# A nanobody against a DUF3247 protein

The starting nanobody lay across a helical stretch of its target, a DUF3247 domain-containing protein from Xanthomonadaceae. Every structure and binding outcome here was computed, and none was measured.

Target sequence: MQGSHQETRMSQQPPTLVTSRDAVAKIEHWITLLDDEAIVRVTRDSDVVEGVVAVRPTIEAFRNDAGEEGHNALLRLDAVEPRQTPQYVWLSDVRDIERLGTD

Starting nanobody, numbered sequentially rather than by an antibody scheme: EVQLVESGGGTVQPGGSLRLSCEVSGTSLSITSQGWDRQAPGKQRELVATILLNGTLLYADSVKGRFAISRDKDKNTVYLEMNNLKPEDTAVYYCDVYEIDKPTNTLTESWGQGTQVTVSS

Here is the predicted structure of the unmutated complex.
């Protein structure tokens, strides 16, 4: 049986397939701070983003084109201002998370 | 002080089974994530199986359907049931726990000395 689905989107592909125990534990650590509706400041290597956690992320399995499997989690941050677009953050990119409050 | 004591390793033929145990003291399984890693000679340490803080189980792709991680919170013990073992599973297997210190927002790993699993024909 052949799958005919072609809906791989660039925003849905993780930058890193996490395969080590310590990297999984770090992602899990970040998830503990990311309750629904939490207001957070997320620091990555090159920037800082702030927003409201849309839904607590979960660790998921992903495969690359070579068929290798790894894990990651995608965080969606909604803007405080309704007309601004949401931000998406892969938790493998995160260096720090600070809770600022709850919406 | 957190201590982890692994047992259950050994030598088996391909297709065989082993059950690893890891007795944990100095912390609780309820407040940690627990896992098994392995390292074969000349290779990087790799995740085998993990119980996340929320209880979700993760497995390396190479062991799915063959290995099962579990725990007994009353005995503070983590298990790895390994079935249909292959030569590629030969490695030192390490039990570990990760604990988050909420006040300092730090992640602390503790691990055991490891137990050898050898699968040879």
């Amino acid at each position: 049986m052949q799958g005919s689905h072609q809906e791989t989107r660039m925003s849905q592909q993780p930058p890193t397939l996490v395969t080590s125990r310590d990297a999984v534990a770090k992602i899990e650590h970040w998830i503990t701070l990311l309750d629904d509706e939490a207001i957070v400041r997320v620091t990555r290597d090159s920037d800082v983003v702030e927003g409201v956690v849309a839904v607590r992320p979960t660790i998921e399995a992903f495969r690359n084109d070579a068929g290798e499997e790894g894990h990651n989690a995608l965080l969606r941050l909604d803007a405080v201002e309704p007309r601004q677009t949401p931000q998406y953050v892969w938790l493998s990119d995160v260096r720090d998370i600070e809770r600022l409050g709850t919406d | 002080e957190v201590q982890l004591v692994e047992s259950g390793g050994g030598t088996v033929q391909p297709g065989g089974s082993l059950r690893l145990s890891c007795e944990v003291s100095g912390t609780s399984l309820s407040i940690t994530s627990q896992g098994w890693d392995r390292q074969a000679p000349g290779k990087q340490r790799e995740l085998v199986a993990t119980i996340l803080l929320n209880g979700t189980l993760l497995y390396a792709d190479s062991v799915k359907g063959r290995f099962a991680i579990s725990r007994d919170k009353d005995k503070n013990t983590v298990y790895l049931e390994m079935n249909n073992l292959k030569p590629e599973d030969t490695a030192v297997y390490y039990c570990d726990v990760y604990e988050i210190d909420k006040p300092t927002n730090t992640l602390t790993e503790s691990w055991g000395q490891g137990t050898q699993v050898t699968v040879s024909s």

The binder's Ser33, Asp37, Leu47, Thr50, Asp96 and Tyr98 surrounded the target's Arg21. Further along the helix, CDR2 met Glu28, while CDR3 covered Ala25, Lys26, His29 and Thr32. To one side, the framework's Asp61 and Lys64 formed salt bridges with the target's Arg63 and Glu69, respectively. Each design was made from, and compared with, the best so far, called the template.

## Threonine 50 to histidine, leucine 52 to arginine

With these CDR2 mutations, predicted affinity fell sharply. Thr50 had rested against the target's Arg21, and Leu52 against Glu28 and Ile59. No reliable pose emerged. The larger side chains may have crowded the interface, but their effects could not be separated.

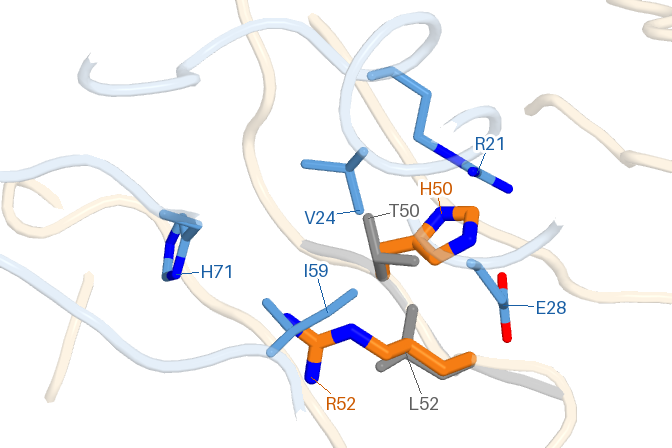
Histidine 50 and arginine 52 overlaid on the template's pose near target Arg21, Glu28 and Ile59, with old side chains gray, new ones orange and target residues blue. Here and below, any dashes link polar atoms that lie close in one sampled model; the text counts only contacts that most of the models share.

## Tyrosine 98 to methionine

This CDR3 mutation caused a large fall in predicted affinity. The tyrosine had lain against the target's Arg21, Asp22 and Ala25, whereas the methionine design could not be placed with confidence. A flexible chain was probably a poor substitute for a flat ring beside arginine.

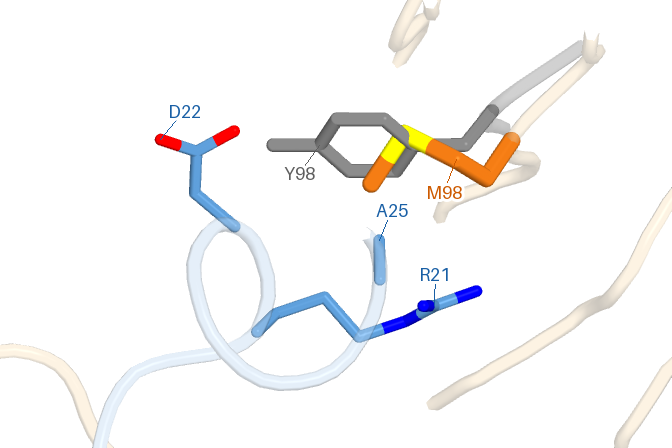
Tyrosine 98 to methionine, with target Arg21, Asp22 and Ala25.

## Threonine 50 to valine, tyrosine 59 to phenylalanine

Predicted affinity rose with this CDR2 pair, which became the template. Val50 kept threonine's contact with the target's Arg21, and Phe59, like the tyrosine, only grazed His71. Each mutation removed a hydroxyl while preserving shape, perhaps lowering the cost of shedding water. Neither was tested alone.

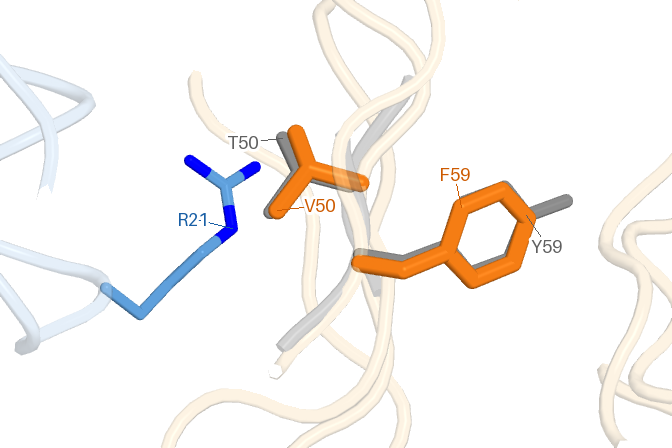
Threonine 50 to valine and tyrosine 59 to phenylalanine, with target Arg21.

## Serine 33 to arginine, leucine 107 to arginine

These mutations, in CDR1 and CDR3, lowered predicted affinity greatly. Ser33 had hydrogen-bonded to the target's Arg21 and Glu28, and Leu107 had covered Ala25, Lys26 and His29. The new pose was uncertain, but positive charge near Arg21 or Lys26 could plausibly have been repelled.

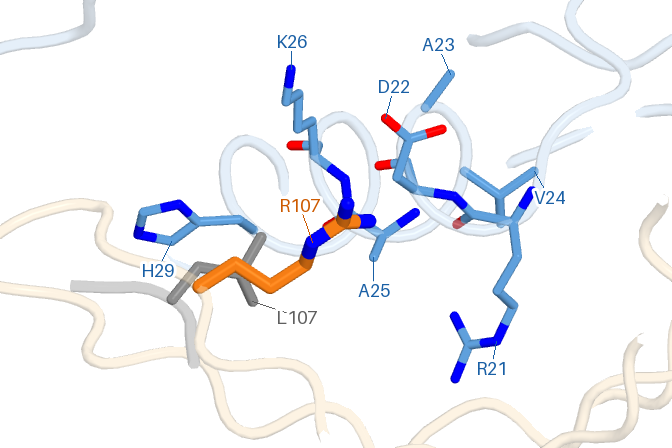
Leucine 107 to arginine, overlaid on the template's pose near target Ala25, Lys26 and His29.

## Leucine 53 to histidine

Predicted affinity dropped steeply after this CDR2 mutation. Leu53 had leaned on the target's Glu28 and hydrogen-bonded to it through its own backbone. Histidine retained that backbone group yet gave no dependable pose, suggesting that the side chain's shape or nonpolar character also mattered.

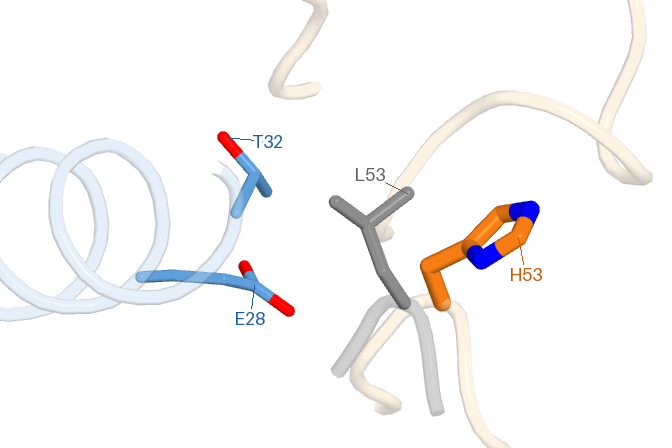
Leucine 53 to histidine, overlaid on the template's pose near target Glu28 and Thr32.

## Aspartate 96 to lysine, threonine 106 to asparagine

A large fall in predicted affinity followed these CDR3 mutations. The binder's Asp96 had formed a salt bridge with the target's Arg21, while Thr106 only brushed His29. No convincing complex was modelled. Reversing the charge beside Arg21 was the likelier cause, although it was not isolated.

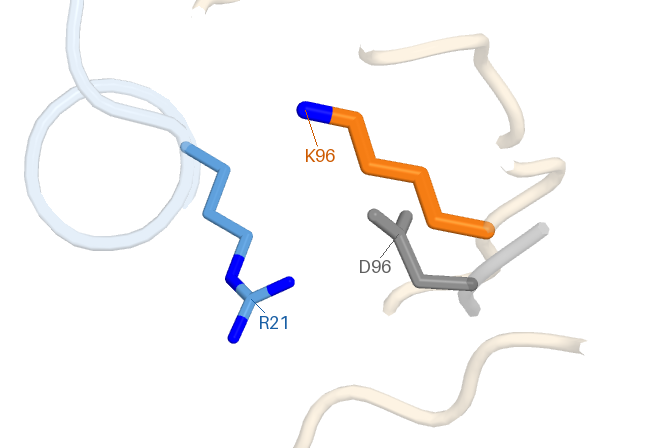
Aspartate 96 to lysine, with target Arg21.

## Glycine 35 to leucine, leucine 53 to glycine

This exchange across CDR1 and CDR2 left predicted affinity far lower. Gly35 had sat just within reach of the target's Arg21, and Leu53 against Glu28. The pose became unreliable, perhaps through crowding at the first site, lost packing and greater flexibility at the second, or both.

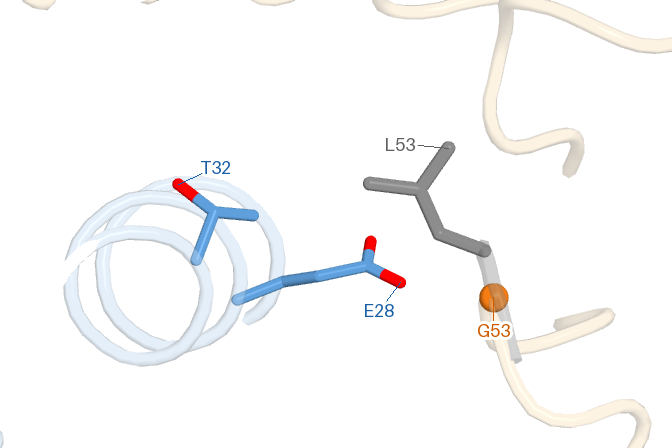
Leucine 53 to glycine, overlaid on the template's pose near target Glu28 and Thr32.

## Asparagine 54 to tyrosine, leucine 107 to aspartate

Predicted affinity fell heavily with these CDR2 and CDR3 mutations. Where Asn54 had scarcely reached the target's Glu28, Tyr54 hydrogen-bonded to it through the backbone and lay against both it and Thr32. However, Asp107 kept none of leucine's steady contacts with Ala25, Lys26 and His29. The binder's Asp37 also lost its packing against Arg21, and Leu47 against Ser20. These losses apparently outweighed the gains.

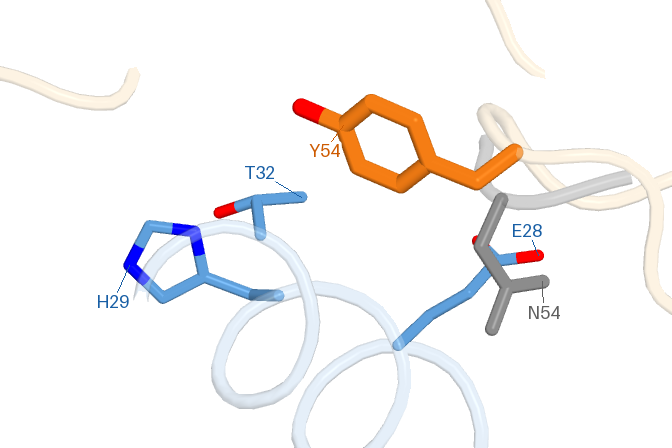
Asparagine 54 to tyrosine, with the template overlaid on the new pose near target Glu28, His29 and Thr32.

## Serine 33 to glutamate, leucine 58 to isoleucine

Together, these CDR1 and CDR2 mutations brought predicted affinity far down. Ser33 had linked the target's Arg21 and Glu28, while Leu58 met Ile59 and His71. Without a trustworthy pose, the cause remained open: glutamate might attract Arg21 but repel Glu28, and isoleucine's branching might fit poorly.

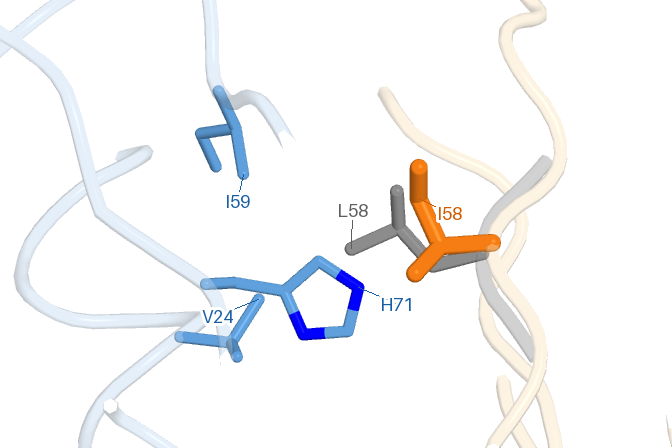
Leucine 58 to isoleucine, overlaid on the template's pose near target Val24, Ile59 and His71.

## Tyrosine 98 to tryptophan, threonine 106 to valine

This CDR3 pair produced a steep fall in predicted affinity. Tyr98 had fitted against the target's Arg21, Asp22 and Ala25, with Thr106 marginal at His29. The new design had no well-defined pose. Tryptophan may have been too bulky despite being aromatic, though valine could have contributed.

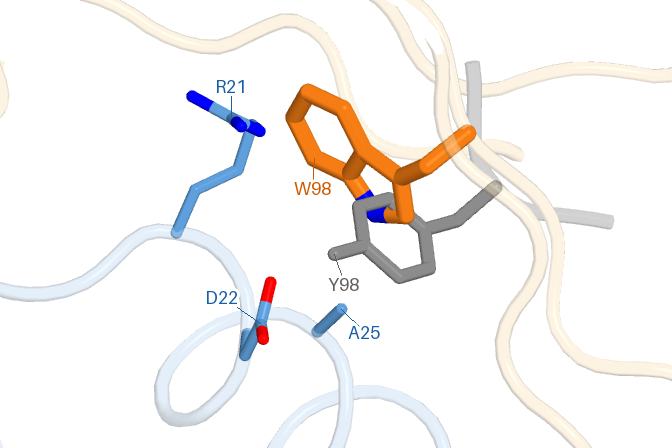
Tyrosine 98 to tryptophan, with target Arg21, Asp22 and Ala25.

## Leucine 58 to proline, phenylalanine 59 to methionine

Predicted affinity was much lower with these adjacent CDR2 mutations. Pro58 kept leucine's contact with the target's His71 but lost Ile59, while Met59 remained as peripheral to His71 as phenylalanine had been. Proline's shorter reach or constrained backbone may have been responsible, but it was not tested alone.

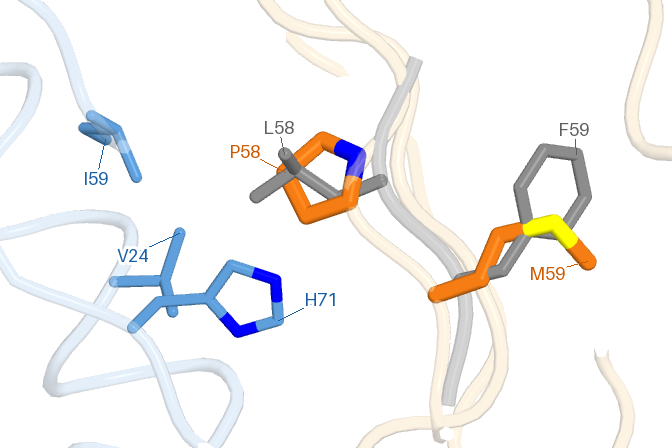
Leucine 58 to proline and phenylalanine 59 to methionine, with target Val24, Ile59 and His71.

## Isoleucine 100 to phenylalanine

This CDR3 mutation raised predicted affinity and was carried into the template. Isoleucine had touched the target's His29 and Thr32. Phenylalanine kept both and also reached Glu28, so its broader ring probably covered the helix more fully.

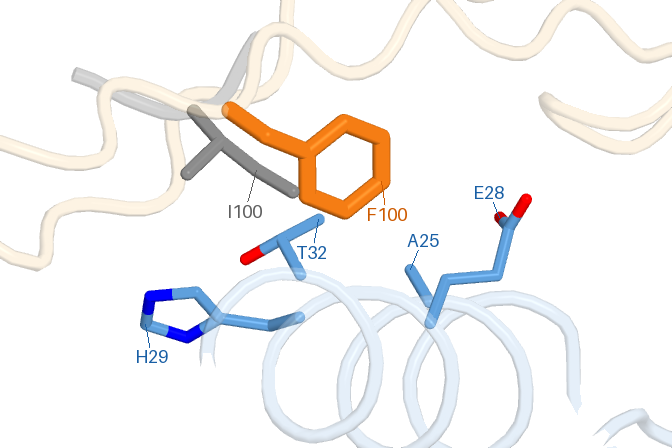
Isoleucine 100 to phenylalanine, with target Ala25, Glu28, His29 and Thr32.

## Leucine 58 to phenylalanine

Predicted affinity fell markedly with this CDR2 mutation. Phe58 met the target's Val24 and His71, as leucine did in the current template. Elsewhere, the binder's Asp61 lost its salt bridge with Arg63 and gained a hydrogen bond to Glu69's backbone, while Leu107 lost Lys26. The ring may have shifted the whole binder.

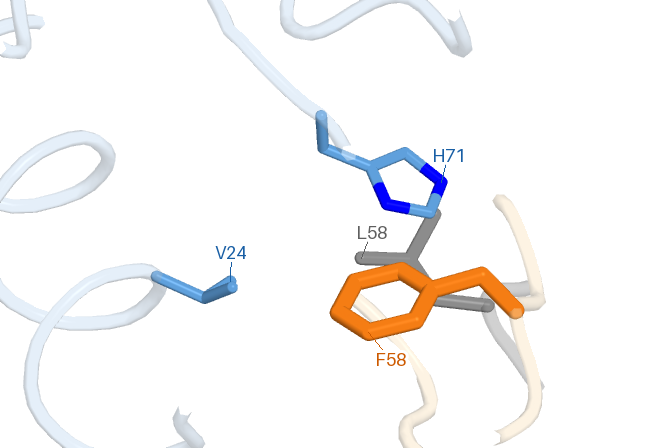
Leucine 58 to phenylalanine, with target Val24 and His71.

## Lysine 102 to proline, threonine 104 to arginine

These CDR3 mutations increased predicted affinity, and both joined the template. Pro102 settled against the target's Thr32, which lysine had only skimmed. Neither residue at 104 made steady contact. The binder's unchanged Asn105 gained hydrogen bonds to the target's Asp96 and the backbone of Ile97. Proline may have steadied the loop, although the gain belonged to the pair.

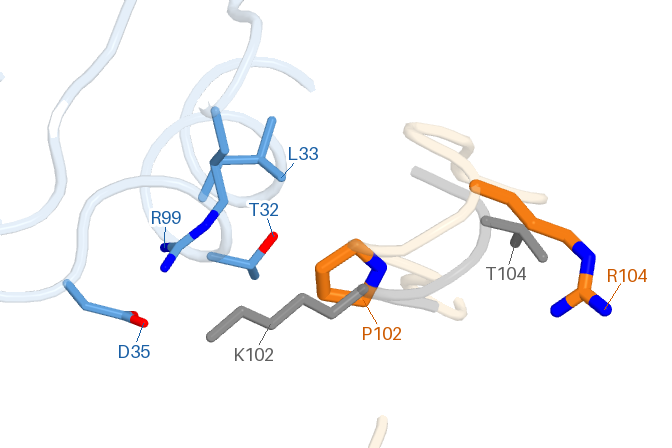
Lysine 102 to proline and threonine 104 to arginine, with target Thr32, Leu33, Asp35 and Arg99.

## Serine 33 to tyrosine, leucine 58 to phenylalanine

Predicted affinity plunged with this CDR1 and CDR2 combination. Ser33 had bonded to the target's Arg21 and Glu28, and Leu58 had met Val24 and His71. No credible pose remained. Tyrosine may have crowded the serine's site, but Phe58 had already been damaging alone.

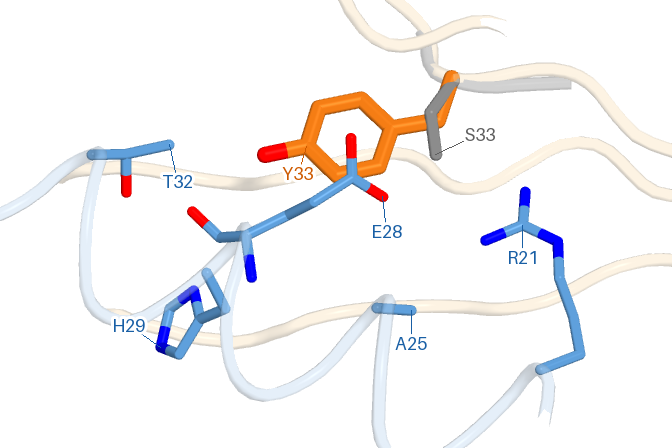
Serine 33 to tyrosine, overlaid on the template's pose near target Arg21, Ala25 and Glu28.

## Leucine 52 to histidine

This CDR2 mutation lowered predicted affinity. Histidine preserved leucine's contacts with the target's Glu28 and Ile59 and added a hydrogen bond to Glu28. That bond may not have repaid the cost of placing a polar ring against nonpolar Ile59.

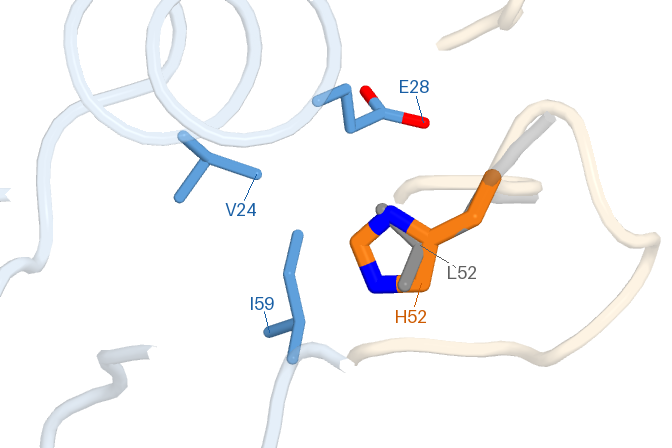
Leucine 52 to histidine, with target Val24, Glu28 and Ile59.

## Serine 33 to histidine, asparagine 105 to histidine

With histidines at these CDR1 and CDR3 positions, predicted affinity fell a long way. Ser33 had hydrogen-bonded to the target's Arg21 and Glu28, and Asn105 to its His29, Asp96 and Ile97 backbone. The pose was unresolved, and either ring could have disrupted bonds suited to a smaller side chain.

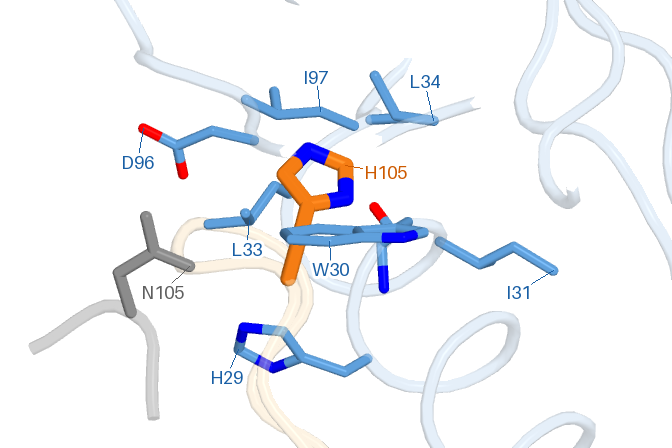
Asparagine 105 to histidine, overlaid on the template's pose near target His29, Asp96 and Ile97.

## Proline 102 to threonine

Predicted affinity held about level after this CDR3 mutation, and the template kept proline. Threonine retained the contact with the target's Thr32, added a hydrogen bond to it and reached Leu33. These gains may have been offset by lost loop rigidity.

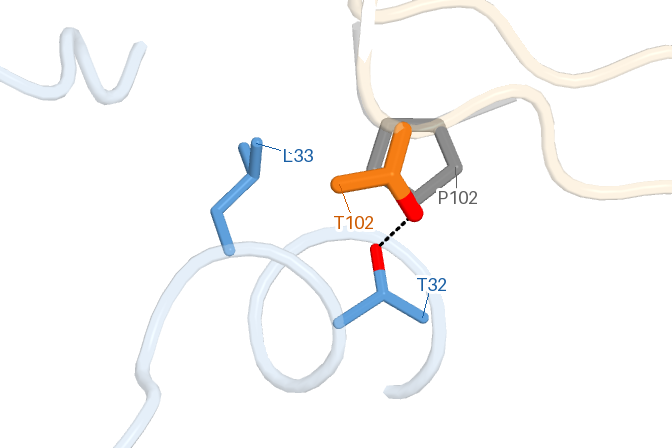
Proline 102 to threonine, with target Thr32 and Leu33.

## Leucine 52 to lysine

This CDR2 mutation sent predicted affinity sharply down. Lysine touched the target's Glu28 and Ile59, as leucine had, but formed no salt bridge with Glu28. Together with the histidine and arginine designs, this suggested a preference for nonpolar packing despite the nearby acid.

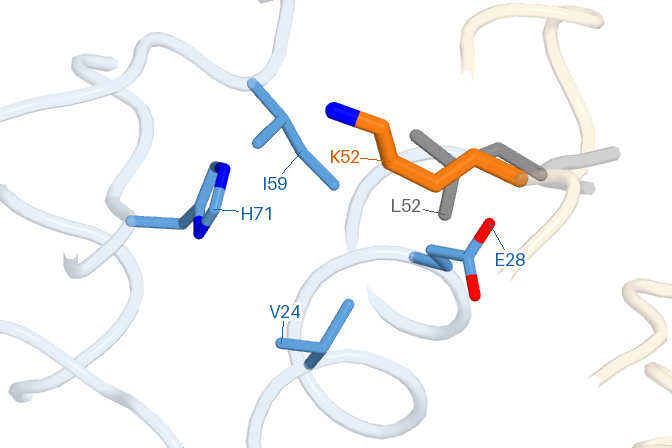
Leucine 52 to lysine, with target Val24, Glu28, Ile59 and His71.

## The resulting design

The best design carried Val50, Phe59, Phe100, Pro102 and Arg104. Its interface was modelled with confidence, and its predicted affinity was far above that of the start.

Final sequence: EVQLVESGGGTVQPGGSLRLSCEVSGTSLSITSQGWDRQAPGKQRELVAVILLNGTLLFADSVKGRFAISRDKDKNTVYLEMNNLKPEDTAVYYCDVYEFDPPRNTLTESWGQGTQVTVSS

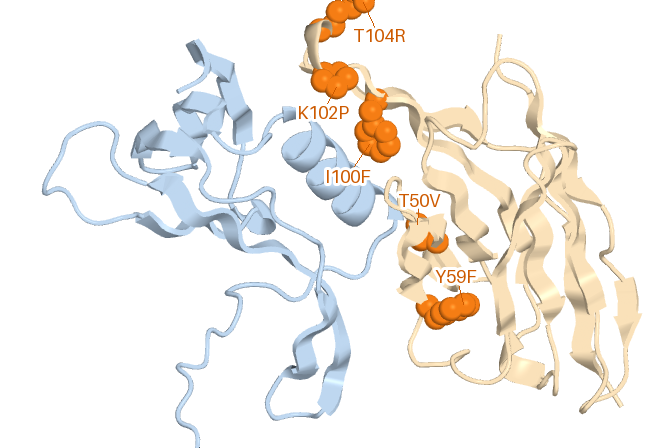
The final complex, with the target pale blue, the binder pale orange and side chains differing from the start as orange spheres.

## What the target wanted

Around the target's Arg21, the predictions favored a close-fitting set of binder residues: small, hydrogen-bonding Ser33, acidic Asp96, aromatic Tyr98 and compact Val50. Designs that enlarged positions 33, 35 or 50, or reversed the charge at 96, fared badly, though each carried a second mutation.

Along the helix and beside it, the predictions favored nonpolar side chains of the appropriate size: leucines at binder positions 52, 53, 58 and 107, and phenylalanine at 100, across the target's Glu28, His29 and Thr32. At the CDR3 tip, proline or threonine served at 102, with Asn105 hydrogen-bonding to the target's His29, Asp96 and Ile97.

The clearest things to avoid, from single mutations, were methionine at 98, histidine at 53, phenylalanine at 58, and histidine or lysine at 52. An added hydrogen bond or a nearby opposite charge was not enough to raise predicted affinity. The predictions favored designs that extended the packing while preserving the fit around Arg21.